Substitutions in a nanobody designed against a DUF3016 protein

The target is a DUF3016 domain-containing protein from a Gammaproteobacteria bacterium, possibly a single domain of it: MRAIRNGIILVLLLGIAGLAEAKRTEFLVNLENNTILTSSGKPPSIEAVAQAIRAAGASQAYPWTASGGDSGVLQLTTLVRNKHTVVVNVTFDTKTYGIRYASSINMNYKNKAGIGKEIIHPFYNDWVALLKQGIDAELQKL

The starting binder is a nanobody of 113 residues: DVQLVESGGGLVQPGGSLRLSCAASESIFDFYSMAWYRQGPGEQRELVAVILGDGLTTYADSVKGRFTISRDNAKNMVYLLMSNLRPEDTAVYYCNRLNAEPWGQGTQVTVSS

A model of the two together, with the target as the first chain:
Amino acid sequence: MRAIRNGIILVLLLGIAGLAEAKRTEFLVNLENNTILTSSGKPPSIEAVAQAIRAAGASQAYPWTASGGDSGVLQLTTLVRNKHTVVVNVTFDTKTYGIRYASSINMNYKNKAGIGKEIIHPFYNDWVALLKQGIDAELQKL
Amino acid sequence: DVQLVESGGGLVQPGGSLRLSCAASESIFDFYSMAWYRQGPGEQRELVAVILGDGLTTYADSVKGRFTISRDNAKNMVYLLMSNLRPEDTAVYYCNRLNAEPWGQGTQVTVSS
């Protein structure tokens, strides 16, 4: 009786903790094939696109530090509250761009092989959605 | 899953104030980011204000300093306090989880003398 009670309590506590962690994940969203729309209606230069992406990242509530950009790829990194690190690759040309997950620290990232999908803390998808909004706003100015 | 109902809109004079409310049909997880959007006549829907899951707020440039988003998770409520209203703030206002579908009916705000 004692070992069964202790085992049941431990399993229940682990089960509760597991359920709580599962609720703090969702499918990771890569934002691909985003059309570049400008107020001019003309395709911007690739350099103008790169600058729009850098400016949008820097202006976020949790700013993104940019590196690269010479080959149509910018890597953006954000560090949130000294706890979460997120790195994305922003690929672009004069017509489209994409935002894809590269790496993270403390984001509960997992590659769920059984379902062929990646999961991550919902904060990732929120922060990337706001980054996309910022990029679209900067591109609109062109 | 969660149904969101907007209310508190109406007709107001320029310079006036309104408080919009967004009632959720069930508990809103505190780590979800919630947002207010608006759509003016003949315009596309635009993001107005966001409250992130960790409590940080952001605003569109057009409303910064005039609008305040807040939430009360115990009451399943999200709010938008709108101050110093202008005619260009006239729109249907929608509440949702950031970047989510579907949309509710919204609440009409009309700023007119």

Both chains are numbered sequentially, without an antibody numbering scheme. The site on the target combines helical residues (Pro122, Phe123, Asp126, Trp127, Ala129, Leu130 and Gln133) with loop residues (Lys23, Arg24, Glu26, Ala61, Tyr62, Arg81 and His121). The nanobody's CDR1 lies against Lys23, Arg24 and the helical stretch from Pro122 to Asp126. CDR2 meets Ala61, Tyr62 and Arg81, while CDR3 reaches Glu26, Asp126, Ala129 and Leu130.

All structures and binding effects here are model predictions, and experiments might show otherwise. Each mutant is compared with the template, meaning the best design so far, which at first is the starting nanobody.

Y32L changes a CDR1 tyrosine that rests against the target's Pro122. The modelled interface deteriorates, and the mutant cannot be placed reliably on the target. Aromatic rings stack well on proline, and leucine probably cannot supply the same flat surface.

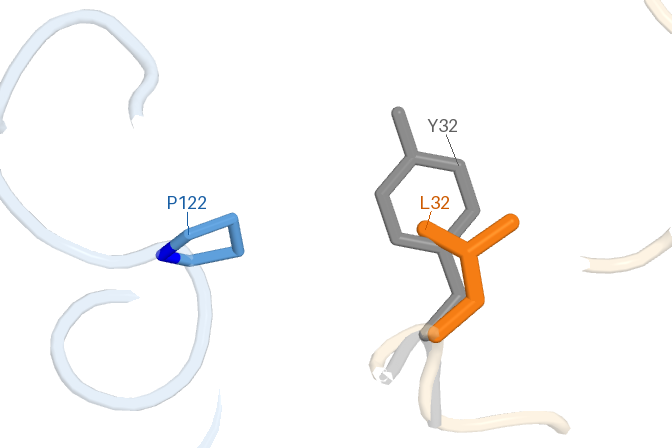
Y32L near the target's Pro122, overlaid on the template's pose, with the old side chain gray, the new one orange and target residues blue. In every panel, a dashed line is a polar contact in that particular model; some don't hold up in repeat predictions, and the text doesn't count them.

T58K replaces a CDR2 threonine that only grazes the target's Ala61. The calculation strongly disfavors it, and no dependable binding arrangement emerges. A long, charged side chain may be hard to accommodate beside the alanine's small nonpolar surface.

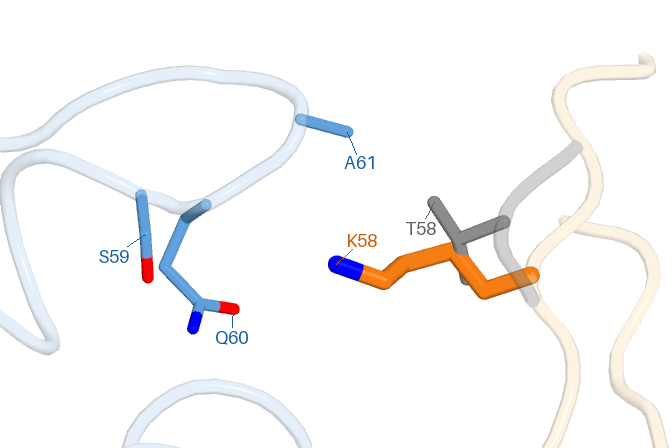
T58K with the target's Ser59, Gln60 and Ala61.

F31D puts an acid in place of the CDR1 phenylalanine that lies against the target's Lys23, Arg24, Pro122 and Phe123. It is predicted to be neutral, and the template stays. The nanobody shifts, and Asp31 forms a salt bridge with Arg24 while still touching Phe123. It no longer covers Lys23 or Pro122, and the binder's Phe29 also leaves Lys23. The new charge pair plausibly makes up for the lost nonpolar contact.

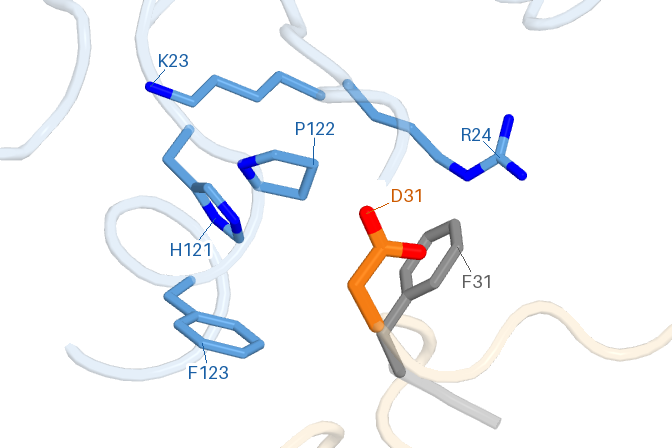
F31D among the target's Lys23, Arg24, His121, Pro122 and Phe123.

T58V exchanges the hydroxyl of Thr58, the residue skirting the target's Ala61, for a methyl group. The result is a large predicted gain, and this mutant becomes the template. Val58 lightly touches both Ala61 and the target's Leu130, while the binder's Leu52 eases away from Tyr62. These small contact changes hardly explain so large an effect. Taken with the lysine result, they suggest that this spot suits a compact, nonpolar side chain.

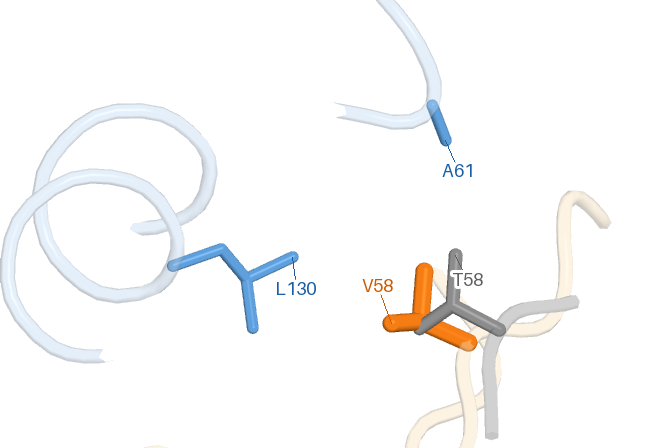
T58V with the target's Ala61 and Leu130.

F31M swaps a ring for a flexible chain at Phe31, which in this template contacts the target's Arg24, Pro122 and Phe123. The mutant is far inferior by the score, and its position on the target is uncertain. Methionine offers neither a flat aromatic face nor aspartate's charge, so it may lose packing with nothing in return.

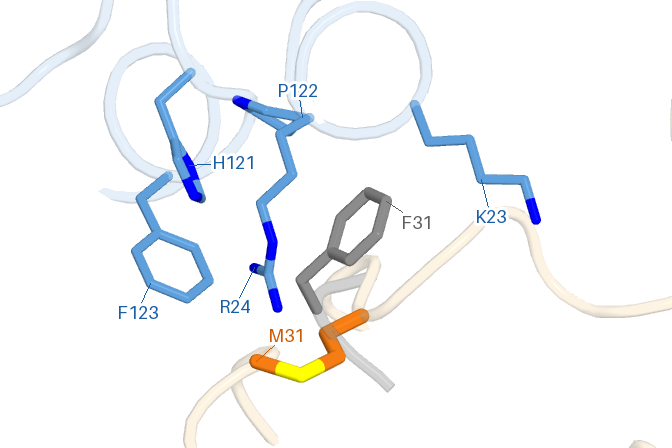
F31M alongside the target's Lys23, Arg24, His121, Pro122 and Phe123.

F29L alters a CDR1 phenylalanine that now has no persistent contact with the target. It is predicted to be strongly deleterious. Leu29 makes no lasting contact either, and the binder's Asn99 actually settles against the target's Ala129, so the contacts do not account for the loss. The ring might help maintain the shape of CDR1.

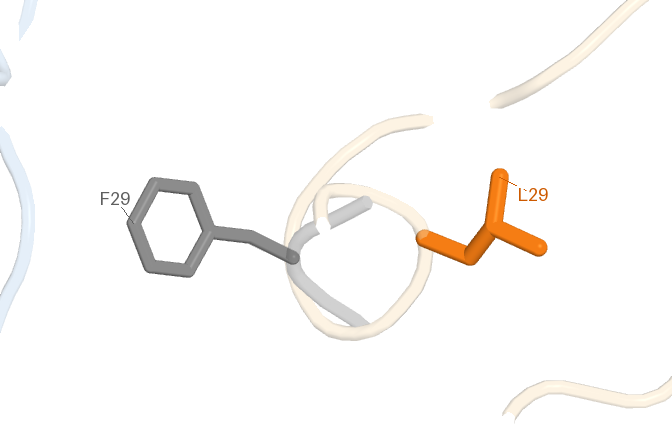
F29L with the template overlaid on the mutant's pose and no target residue near enough to draw.

D30R reverses the charge of a CDR1 aspartate that brushes the target's Arg24. The modelled interface deteriorates sharply, leaving no trustworthy placement of the nanobody. Repulsion between the two arginines is a likely contributor.

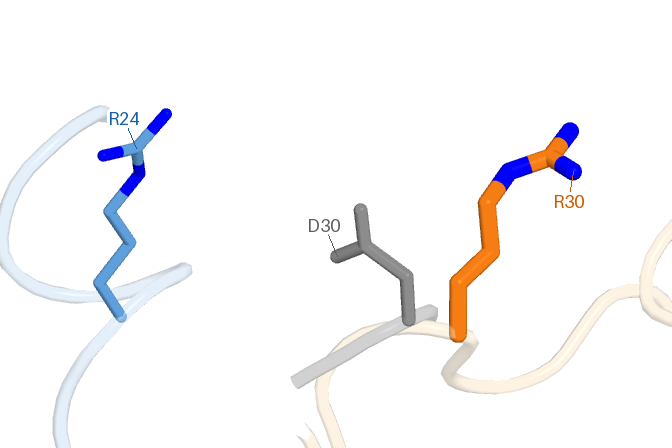
D30R beside the target's Arg24.

G53D adds an acidic side chain at a CDR2 glycine in marginal contact with the target's Phe123. A large predicted loss follows, and the model cannot settle on a bound arrangement. There may be no room for a charged group beside that ring, or the loop may need a backbone conformation that glycine adopts most easily.

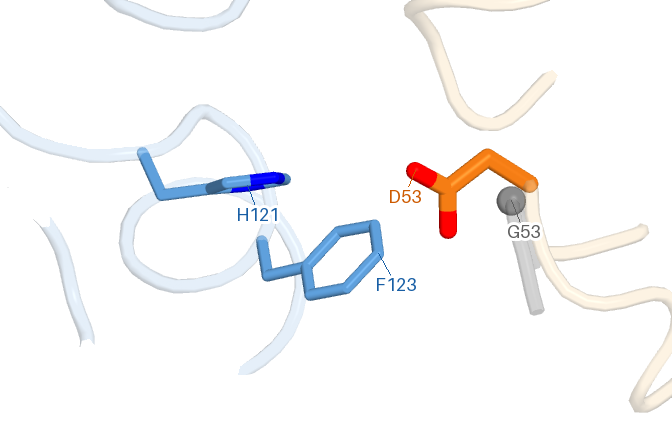
G53D near the target's His121 and Phe123.

D30S puts a small, uncharged residue in place of Asp30, at the fringe of the target's Arg24. This is heavily disfavored by the calculation. The nanobody moves, and Ser30 has no consistent contact with the target. Since serine and arginine both fare badly, the negative charge itself probably matters, even though the aspartate's contact looks slight.

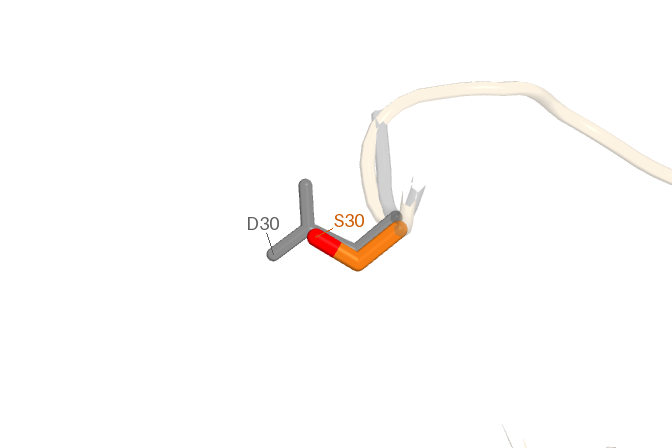
D30S with the template overlaid on the mutant's pose and no target residue within drawing range.

F29Y adds a hydroxyl to Phe29, which has no stable contact with the target in the template. The modelled interface improves, and the substitution is carried forward alongside T58V. Tyr29 lies against the target's Lys23. In this new template, the binder's Phe31 also reaches Lys23 and Asp30 forms a salt bridge with Arg24. Tyrosine keeps the ring that leucine lacks, and its polar tip may suit the exposed surroundings of a lysine.

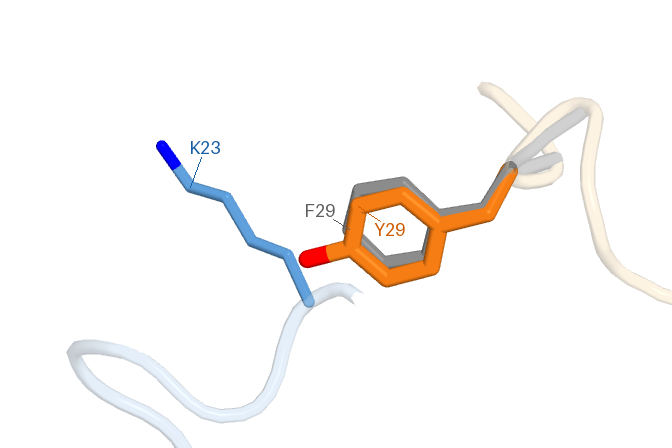
F29Y and the target's Lys23, with the earlier binder overlaid on the mutant's pose.

L52I moves the side-chain branch of a CDR2 leucine that lightly touches the target's Tyr62, Asp126, Trp127 and Leu130. The mutant scores as much inferior and yields no reliable complex. The two residues have the same size and similar hydrophobicity, so shape is the likely issue. Branching next to the backbone may crowd this spot or distort the loop.

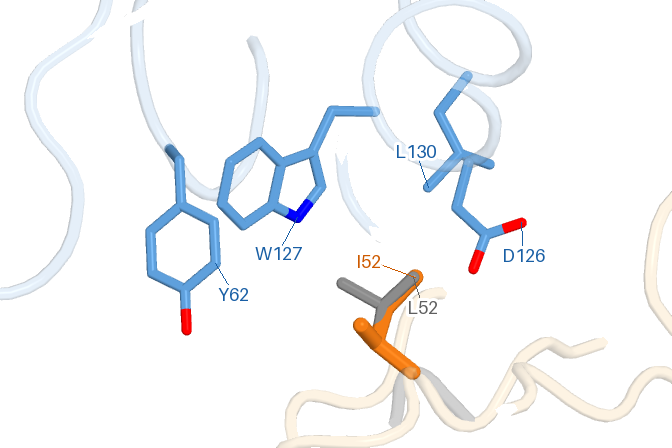
L52I among the target's Tyr62, Asp126, Trp127 and Leu130.

N99S shortens a CDR3 asparagine in glancing contact with the target's Ala129. The score is essentially unchanged, and the template keeps asparagine. Ser99 makes the same faint contact, suggesting that the amide contributes little.

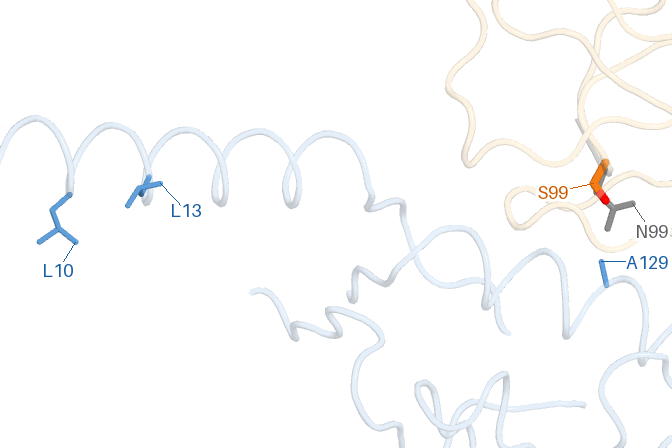
N99S with the target's Leu10, Leu13 and Ala129.

L56R introduces a positive charge at a CDR2 leucine nestled against the target's Ala61 and Tyr62. The calculation disfavors it by a wide margin, and how the mutant would sit on the target is unclear. Arginine probably covers this nonpolar patch poorly, and the target's Arg81, which also faces CDR2, might repel it.

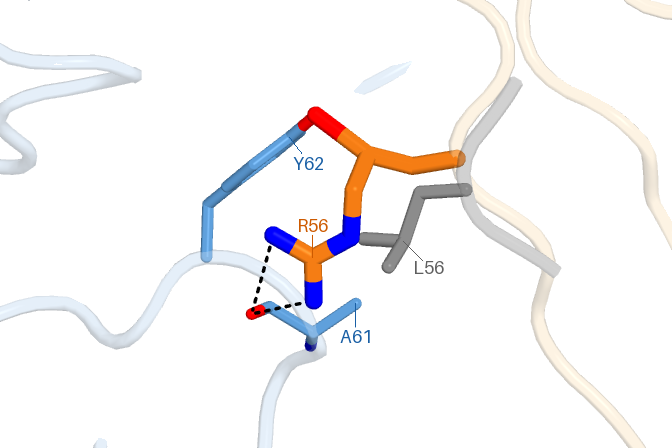
L56R beside the target's Ala61 and Tyr62.

F31W enlarges the ring of Phe31, currently against the target's Lys23, Arg24, Pro122 and Phe123. The predicted effect is neutral, so phenylalanine remains. The nanobody repositions, and Trp31 keeps Arg24, Pro122 and Phe123 but gives up Lys23. The larger ring seems to do a similar job without added benefit.

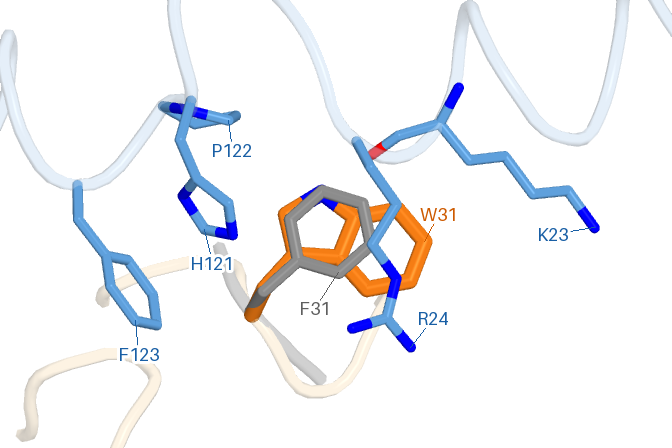
F31W with the target's Lys23, Arg24, His121, Pro122 and Phe123.

F31L places a branched aliphatic side chain at the same position, where Phe31 spans the target's Lys23, Arg24, Pro122 and Phe123. The predicted loss is large. In a shifted pose, Leu31 retains only Arg24 and Phe123, and the binder's Asp30 loses its salt bridge to Arg24. New hydrogen bonds, from Tyr29 to the backbone of the target's Lys23 and from the Ser33 backbone to the target's Asp126, evidently do not compensate. Across the variants, hydrophobicity alone appears insufficient at position 31, which seems to need either an aromatic ring or a charge that pairs with Arg24.

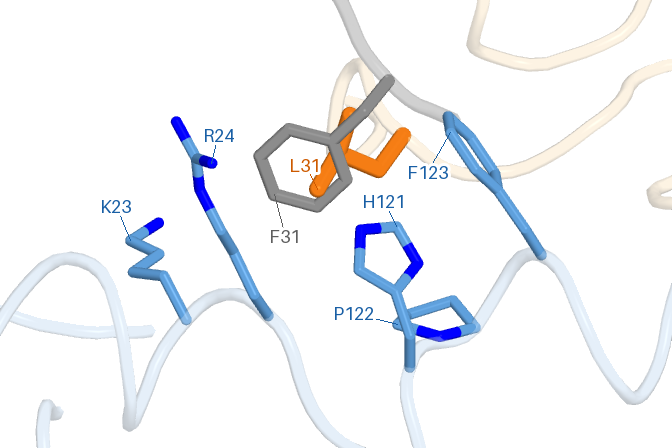
F31L near the target's Lys23, Arg24, His121, Pro122 and Phe123.

The best design overall carries T58V and F29Y: DVQLVESGGGLVQPGGSLRLSCAASESIYDFYSMAWYRQGPGEQRELVAVILGDGLTVYADSVKGRFTISRDNAKNMVYLLMSNLRPEDTAVYYCNRLNAEPWGQGTQVTVSS

It is far superior to the starting nanobody by the score, although its predicted interface is only moderately confident.

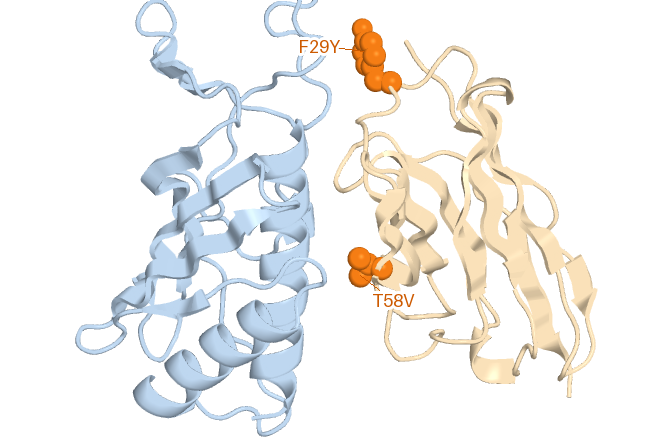
The whole final complex, with the target pale blue, the binder pale orange and the substituted side chains, Tyr29 and Val58, as orange spheres.

For this target, the predictions favor an aromatic and acidic CDR1. That means tyrosine at binder position 29 against the target's Lys23, aspartate at 30 paired with Arg24, and tyrosine rather than leucine at 32. Position 31 takes phenylalanine or tryptophan over Pro122 and Phe123, and aspartate is an even trade there in the starting design. In CDR2, the predictions favor nonpolar residues of particular shapes: leucine at 52, glycine at 53, leucine at 56 against Ala61 and Tyr62, and above all valine at 58 near Ala61 and Leu130. Position 99 accepts asparagine or serine.

Other binder residues support the modelled interface but are untested by substitution. Ser33 hydrogen-bonds to the target's Asp126, Asp54 hydrogen-bonds to Tyr62 and forms a salt bridge with Arg81, and Arg97 pairs with Glu26. Leu98 rests against Asp126 and Leu130, and the framework's Leu47 against Gln133.

The calculations argue against replacing CDR1 rings with leucine or methionine, removing or reversing the charge at 30, using isoleucine at 52, and introducing aspartate at 53, arginine at 56 or lysine at 58.